The target is a bacterial methylated-DNA-[protein]-cysteine S-methyltransferase DNA binding domain-containing protein.

Target sequence: MIGPNFYERVYDFVRQVPRGQVVTYGQVAACLGAPRSSRAVGYALRALTADNDVPWHRVVNHRGQISPRYPAESPMLQRLLLEDEGVRFDTQSRIDLSVYRWHPEEAGM

Starting nanobody (VHH) sequence: QLQLVESGGGLVQAGGSMRLSCAASRNVVDDIVGWHRQAPGKQRELVAKIVRKKTTYADSVKGRFTISRDNTKNTVYLQMNSLKVEDTAVYYCAAIVRRRYRLYWGQGTQVTVSS

All structures and binding effects here are computed, and only experiments could confirm them.

The first round models K49D with Y101H (numbered sequentially along the chain), and the pair appears to impair binding severely relative to the starting design, our initial reference. Binder Lys49 in CDR2 rests against target Leu80 and forms a salt bridge with Glu83, while binder Tyr101 in CDR3 lies against the target's Asp53 to His57 loop and Leu81. The variant cannot be placed reliably, so its contacts are unknown. Aspartate may repel Glu83 and histidine may cover the loop less well, but the effects cannot be separated.

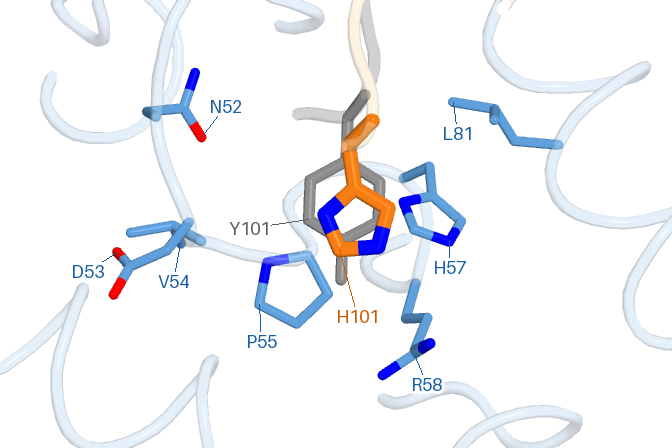
Y101H is shown with the old side chain in gray, the new one in orange, and target residues including Asp53, Pro55, His57 and Leu81 in blue. These views use one predicted model apiece and draw its polar contacts as dashes; some don't hold up in repeat predictions, and the text doesn't count them.

R98S probably impairs binding. In the reference, Arg98 of the binder's CDR3 lies against target Asp84 and forms a salt bridge with it, despite the like charge of target Arg19 nearby. No dependable pose emerges for the variant, but a short, neutral serine could not keep that salt bridge. The reference stands.

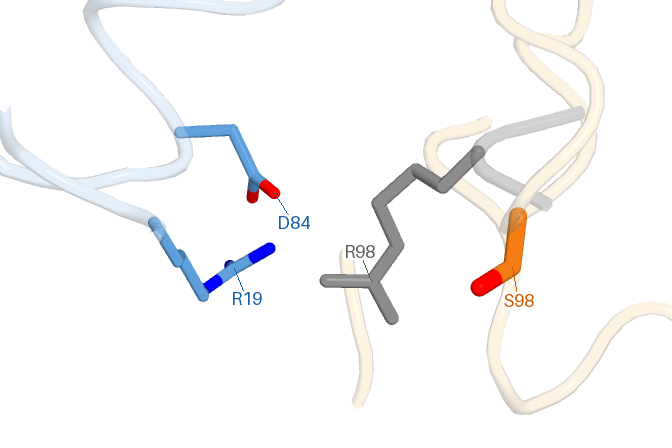
R98S is shown with target Arg19 and Asp84.

Basically, R98N with Y101D pushes predicted binding sharply downward, and neither edit is kept. Asparagine removes the charge that pairs with target Asp84, and aspartate removes the ring that covers the target loop around Pro55. Either loss could matter, and the modeled complex is too uncertain to show what replaces those contacts.

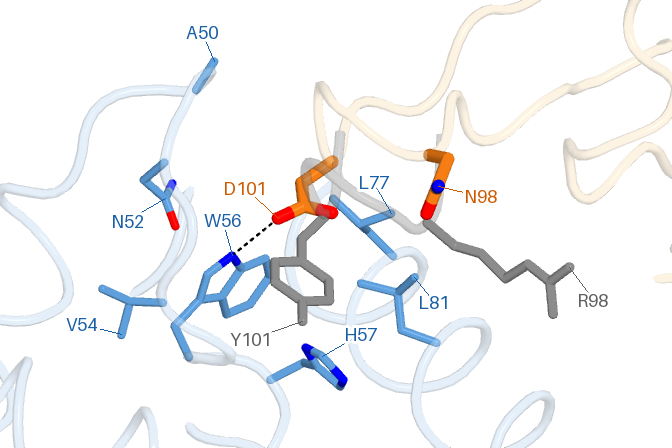
Y101D and R98N are shown with target residues including Val54, Trp56, His57 and Leu81.

Modeled next is V51R with I96Y, which appears to weaken binding greatly. Binder Val51 in CDR2 only grazes target Asp84, whereas binder Ile96 in CDR3 sits against the helical patch of target Leu77, Leu80 and Leu81. A compact hydrocarbon suits such a patch, and tyrosine may be too bulky. That remains an inference, since the arginine arrives with it and the variant has no trustworthy pose. Both edits are dropped.

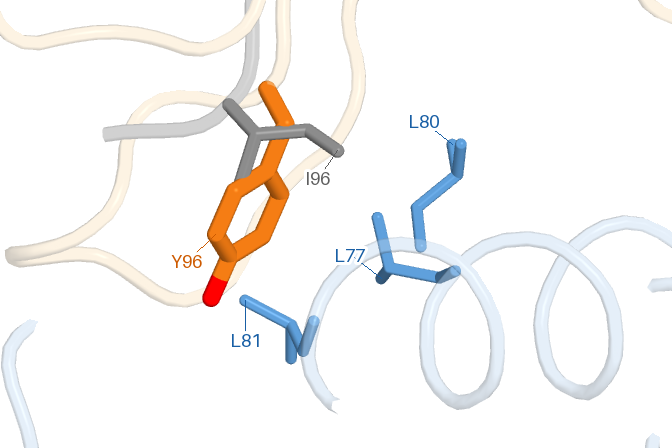
I96Y is shown with target Leu77, Leu80 and Leu81.

R98D is predicted to impair binding, so the binder keeps Arg98. A negative charge here might seem a good match for target Arg19, but it also gives up the salt bridge to target Asp84 and could repel that residue. The new contacts are unresolved, yet the result agrees with serine in suggesting that Asp84 is the more important neighbor.

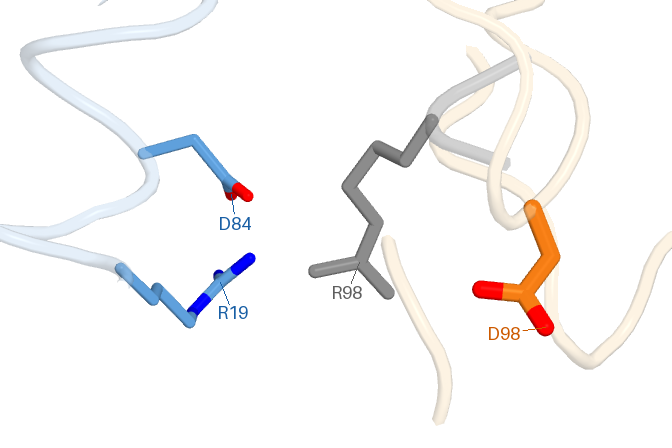
R98D is shown alongside target Arg19 and Asp84.

In essence, R100P moves computed binding downward. Binder Arg100 in CDR3 only brushes target Asp51 and Asn52, and the variant has no reliable placement, so contacts explain little. Proline may restrict the CDR3 backbone, or the lost charge may have helped near Asp51. The reference is unchanged.

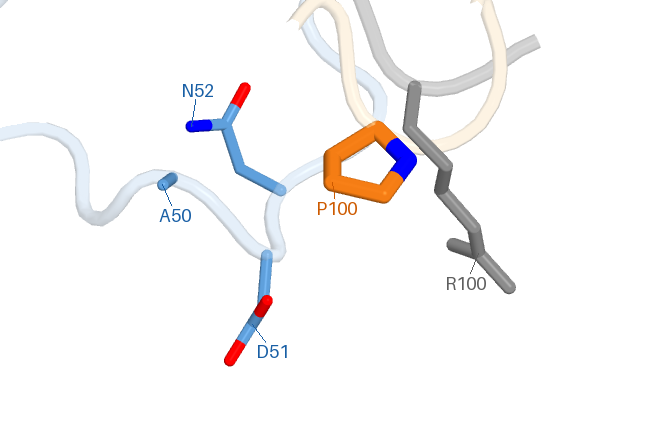
R100P is shown with target Ala50, Asp51 and Asn52.

The edit modeled in this round is I32D, and it appears to damage binding badly. Binder Ile32 in CDR1 rests against target Asp84. Although the variant's pose is uncertain, the edit plausibly trades a snug nonpolar contact for repulsion between carboxylates. Ile32 stays.

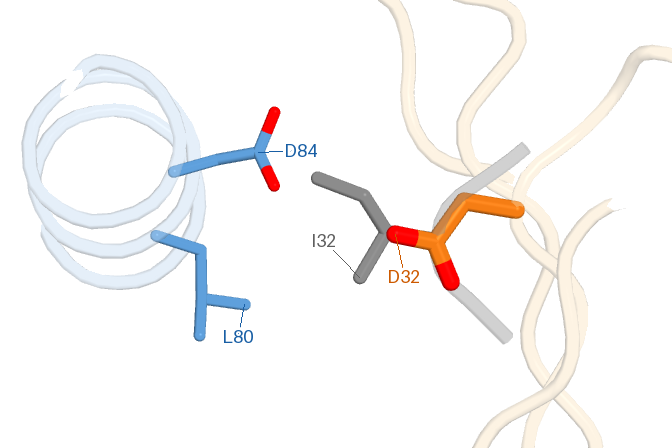
I32D is shown with target Leu80 and Asp84.

L103M probably improves binding, according to the model, and this variant becomes the reference. Binder Leu103 in CDR3 touches target Leu77, and methionine keeps the same partner, so no new contact accounts for the gain. Its longer, more flexible side chain may simply settle better on this nonpolar face of the helix.

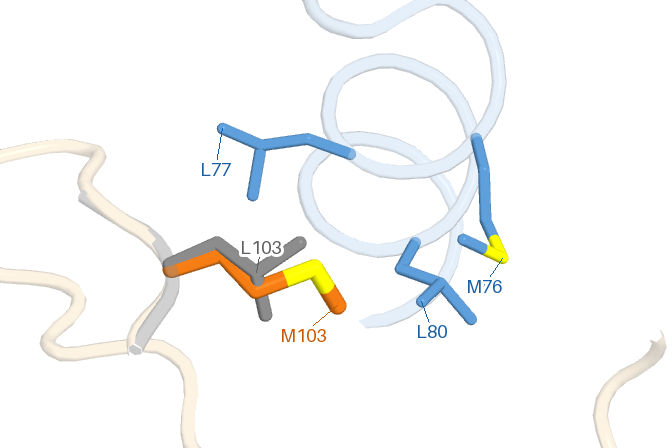
L103M is shown with target Met76, Leu77 and Leu80.

Together, I32F and V51G drive predicted binding far below the new reference. Binder Phe32 still meets target Asp84, while Gly51 gives up valine's faint touch on that residue. Elsewhere, binder Tyr101 gains a backbone hydrogen bond to target Trp56, but binder Ile96 loses target Leu81. The larger ring, the more flexible glycine or both may shift how the binder sits. Neither is carried forward.

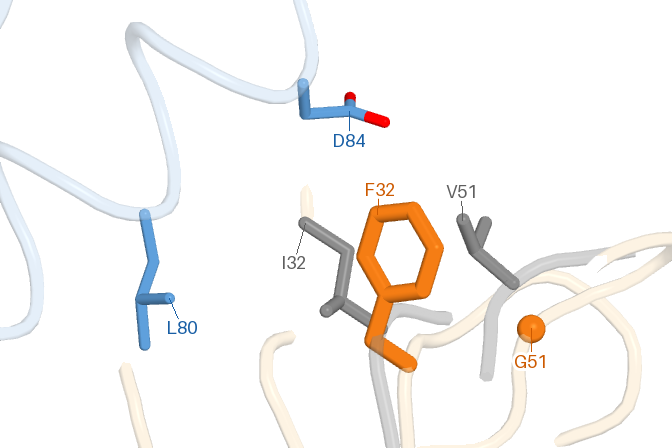
I32F and V51G are shown with target Leu80 and Asp84.

What is modeled in this case is R98K, and it appears to leave binding essentially unaffected. Lysine reproduces arginine's packing and salt bridge with target Asp84, and it remains close to target Arg19. This suggests that the position needs a positive charge on a long side chain, which either residue supplies. With no clear gain, the reference keeps Arg98.

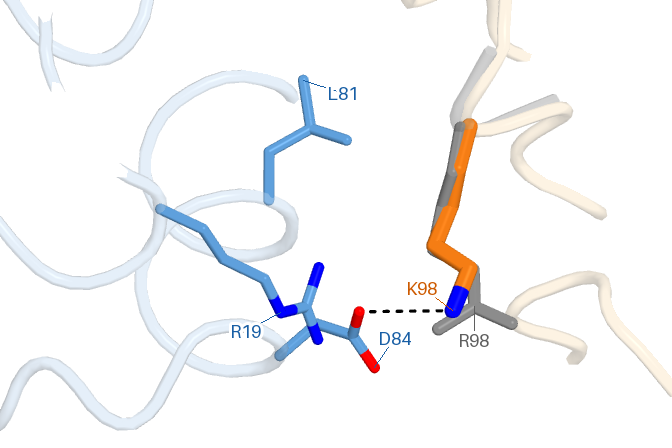
R98K is shown with target Arg19, Leu81 and Asp84.

R98Y is expected to impair binding and is set aside. Tyrosine makes no lasting contact with the target, so both the packing and the salt bridge at target Asp84 disappear. Size alone seems unable to stand in for charge, even though the edit removes a like charge from beside target Arg19.

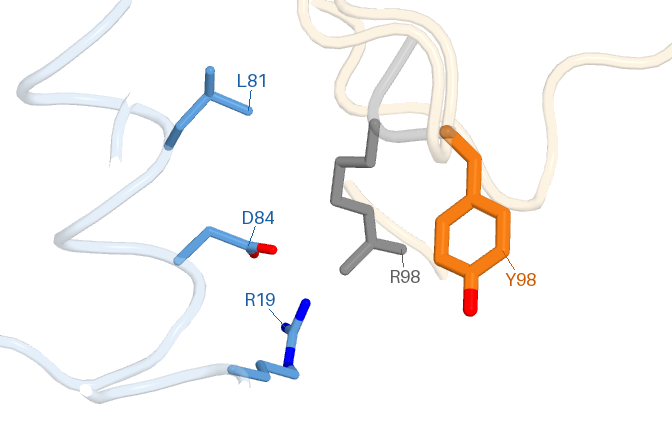
R98Y is shown with target Arg19, Leu81 and Asp84.

Basically, Y101E pushes modeled binding downward. Glutamate forms hydrogen bonds to target Trp56 and His57 and still lies against Trp56 and Leu81, while binder Met103 picks up target Met76. However, the ring's packing against target Asp53, Val54, Pro55 and His57 is gone. The new polar contacts apparently do not repay the loss of that broad surface, and the edit is dropped.

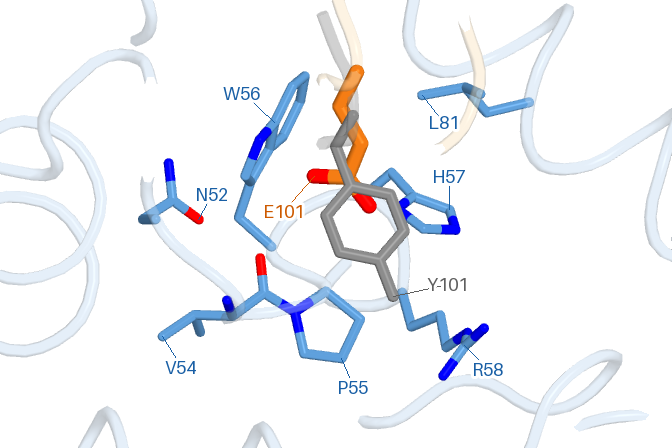
Y101E is shown with target residues including Pro55, Trp56, His57 and Leu81.

Y101F probably makes no real difference to predicted binding. Phenylalanine covers the same target residues as tyrosine, from Asp53 through His57 along with Leu81. Because the edit removes only the hydroxyl, the comparison suggests that the ring does most of the work. The reference does not change in this round.

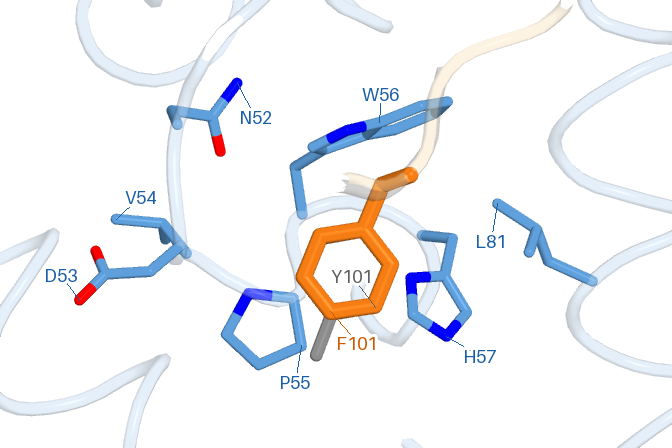
Y101F is shown with target Asn52 through His57 and Leu81.

V97D is predicted to improve binding, and it joins Met103 in the reference. Neither valine nor aspartate at this CDR3 position holds a steady contact with the target, so the interface does not explain the gain. One possibility is that a negative charge helps organize the binder's arginine-rich loop.

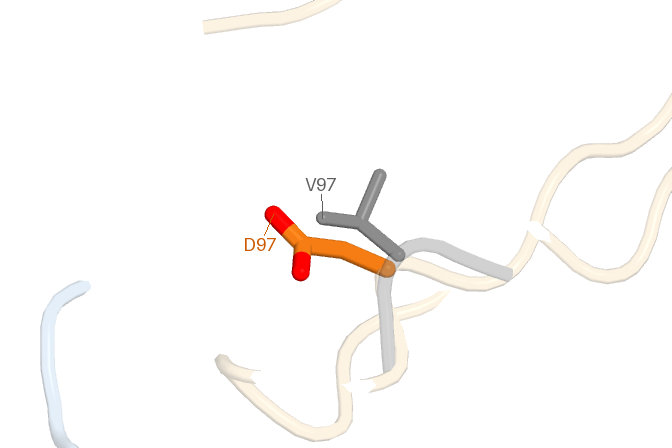
V97D is shown with no target residue close enough to be drawn.

Taken together, R52D and Y101F push computed binding upward, and both enter the reference. Binder position 52 in CDR2 has no persistent target contact before or after. Binder Phe101 keeps the ring's packing and now makes a backbone hydrogen bond to target Trp56. Y101F alone was neutral, which hints at a role for R52D, but that comparison lacked Asp97 and R52D is not tested alone. The gain therefore belongs to the pair.

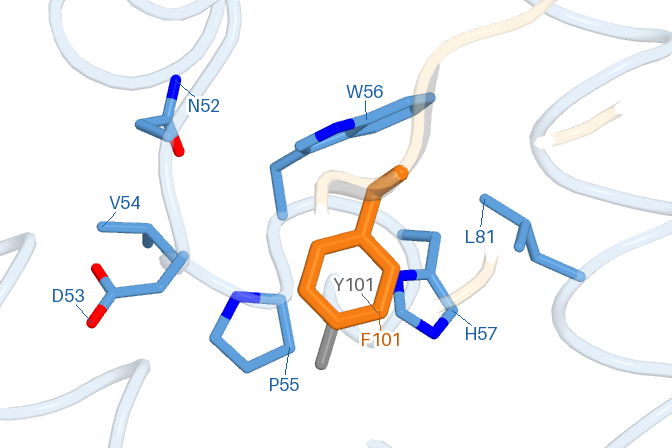
Y101F is shown with target residues including Asp53, Pro55, Trp56 and Leu81.

This round models I32L with F101W, and the combination appears to impair binding heavily. Binder Leu32 still touches target Asp84. Binder Trp101 retains most of phenylalanine's partners but loses both the packing and the backbone hydrogen bond with target Trp56. The larger ring may fit the loop poorly, although the altered branching at position 32 could also contribute. The reference stands.

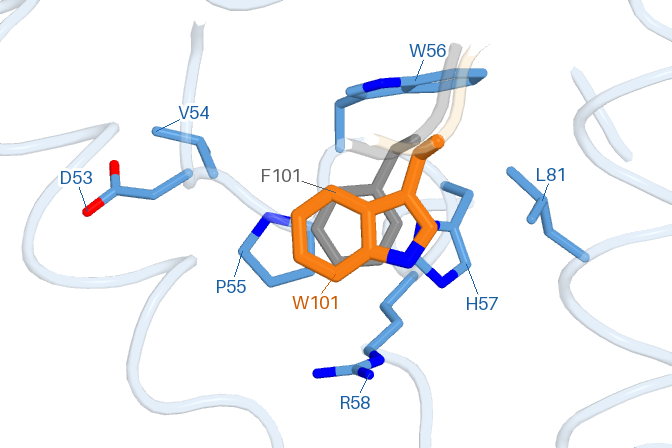
F101W is shown with target Asp53 through Arg58 and Leu81.

I32R probably causes a large loss in modeled binding. Binder Arg32 lies against target Leu80 and forms a salt bridge with target Asp84. Binder Lys49 also pairs with Asp84, and binder Arg102 gains hydrogen bonds to the backbone of target Leu48 and Thr49. Yet binder Arg98 loses its own salt bridge to Asp84. The new contacts may come at the cost of a better arrangement built around the compact isoleucine, which is retained.

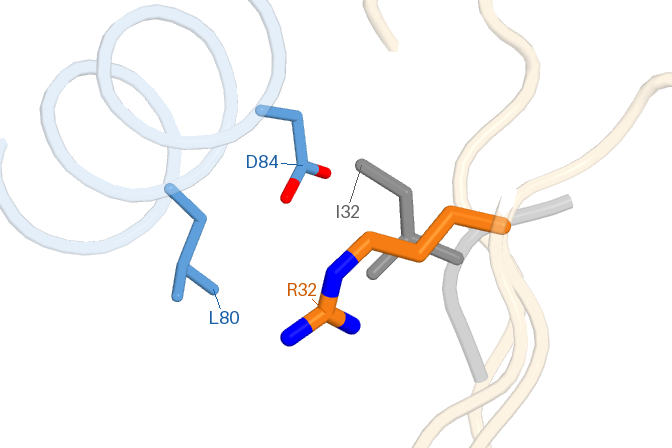
I32R is shown with target Leu80 and Asp84.

Put simply, F101E sends predicted binding steeply downward and is not kept. Glutamate holds on to target Leu81 alone, losing the packing along Asp53 to His57 and the backbone hydrogen bond to Trp56. Binder Met103 again reaches target Met76 without making up the difference. As with Y101E, the likely cause is the missing aromatic surface.

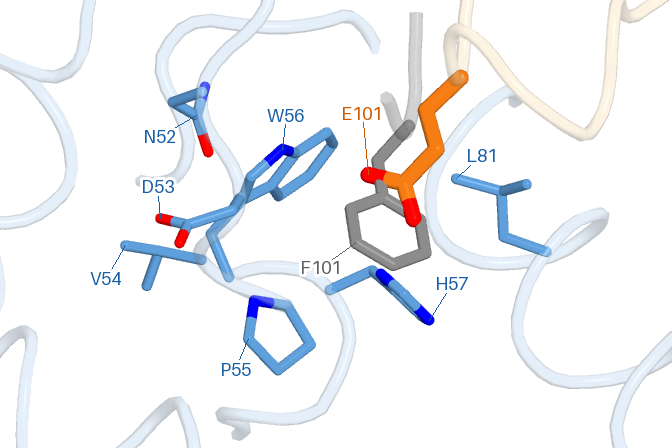
F101E is shown with target Asn52 through His57 and Leu81.

The best design overall carries R52D, V97D, Y101F and L103M. It is predicted to bind far better than the start, and its interface is modeled with confidence.

Final sequence: QLQLVESGGGLVQAGGSMRLSCAASRNVVDDIVGWHRQAPGKQRELVAKIVDKKTTYADSVKGRFTISRDNTKNTVYLQMNSLKVEDTAVYYCAAIDRRRFRMYWGQGTQVTVSS

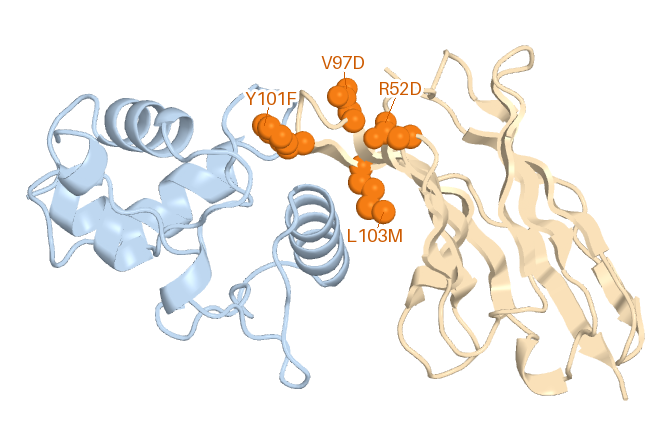
The whole final complex is shown with the target in pale blue, the binder in pale orange, and the side chains that differ from the start as orange spheres.

For this target, the predictions favor a binder that covers both a nonpolar helix face and the neighboring loop. On the helix, binder Ile96 meets target Leu77, Leu80 and Leu81, and methionine is preferred to leucine at binder position 103, against Leu77. The binder's framework contributes His36 and Trp105 against target Met76, with Trp105 also reaching Glu73, though neither position is varied. Over the target's Asp53 to His57 loop, binder position 101 does best with phenylalanine or tyrosine.

At the target's acidic residues, the predictions favor long, positive side chains on the binder: arginine or lysine at 98 for Asp84, Arg100 beside Asp51, and Lys49 for Glu83, although Lys49 is only varied as part of a pair. Binder position 32 is the exception, where isoleucine fares much better than either charge. The favored design also has aspartates at binder positions 52 and 97, without steady target contacts, and only the benefit of Asp97 is shown in isolation.

The predictions argue against removing the positive charge at binder position 98, placing proline at 100, charging position 32 or replacing the ring at 101 with an acid. Larger aromatics at 32, 96 and 101 also deserve caution, though each appears only alongside another edit. Above all, they favor preserving the existing packing and charge pairs over adding a hydrogen bond or salt bridge that displaces them.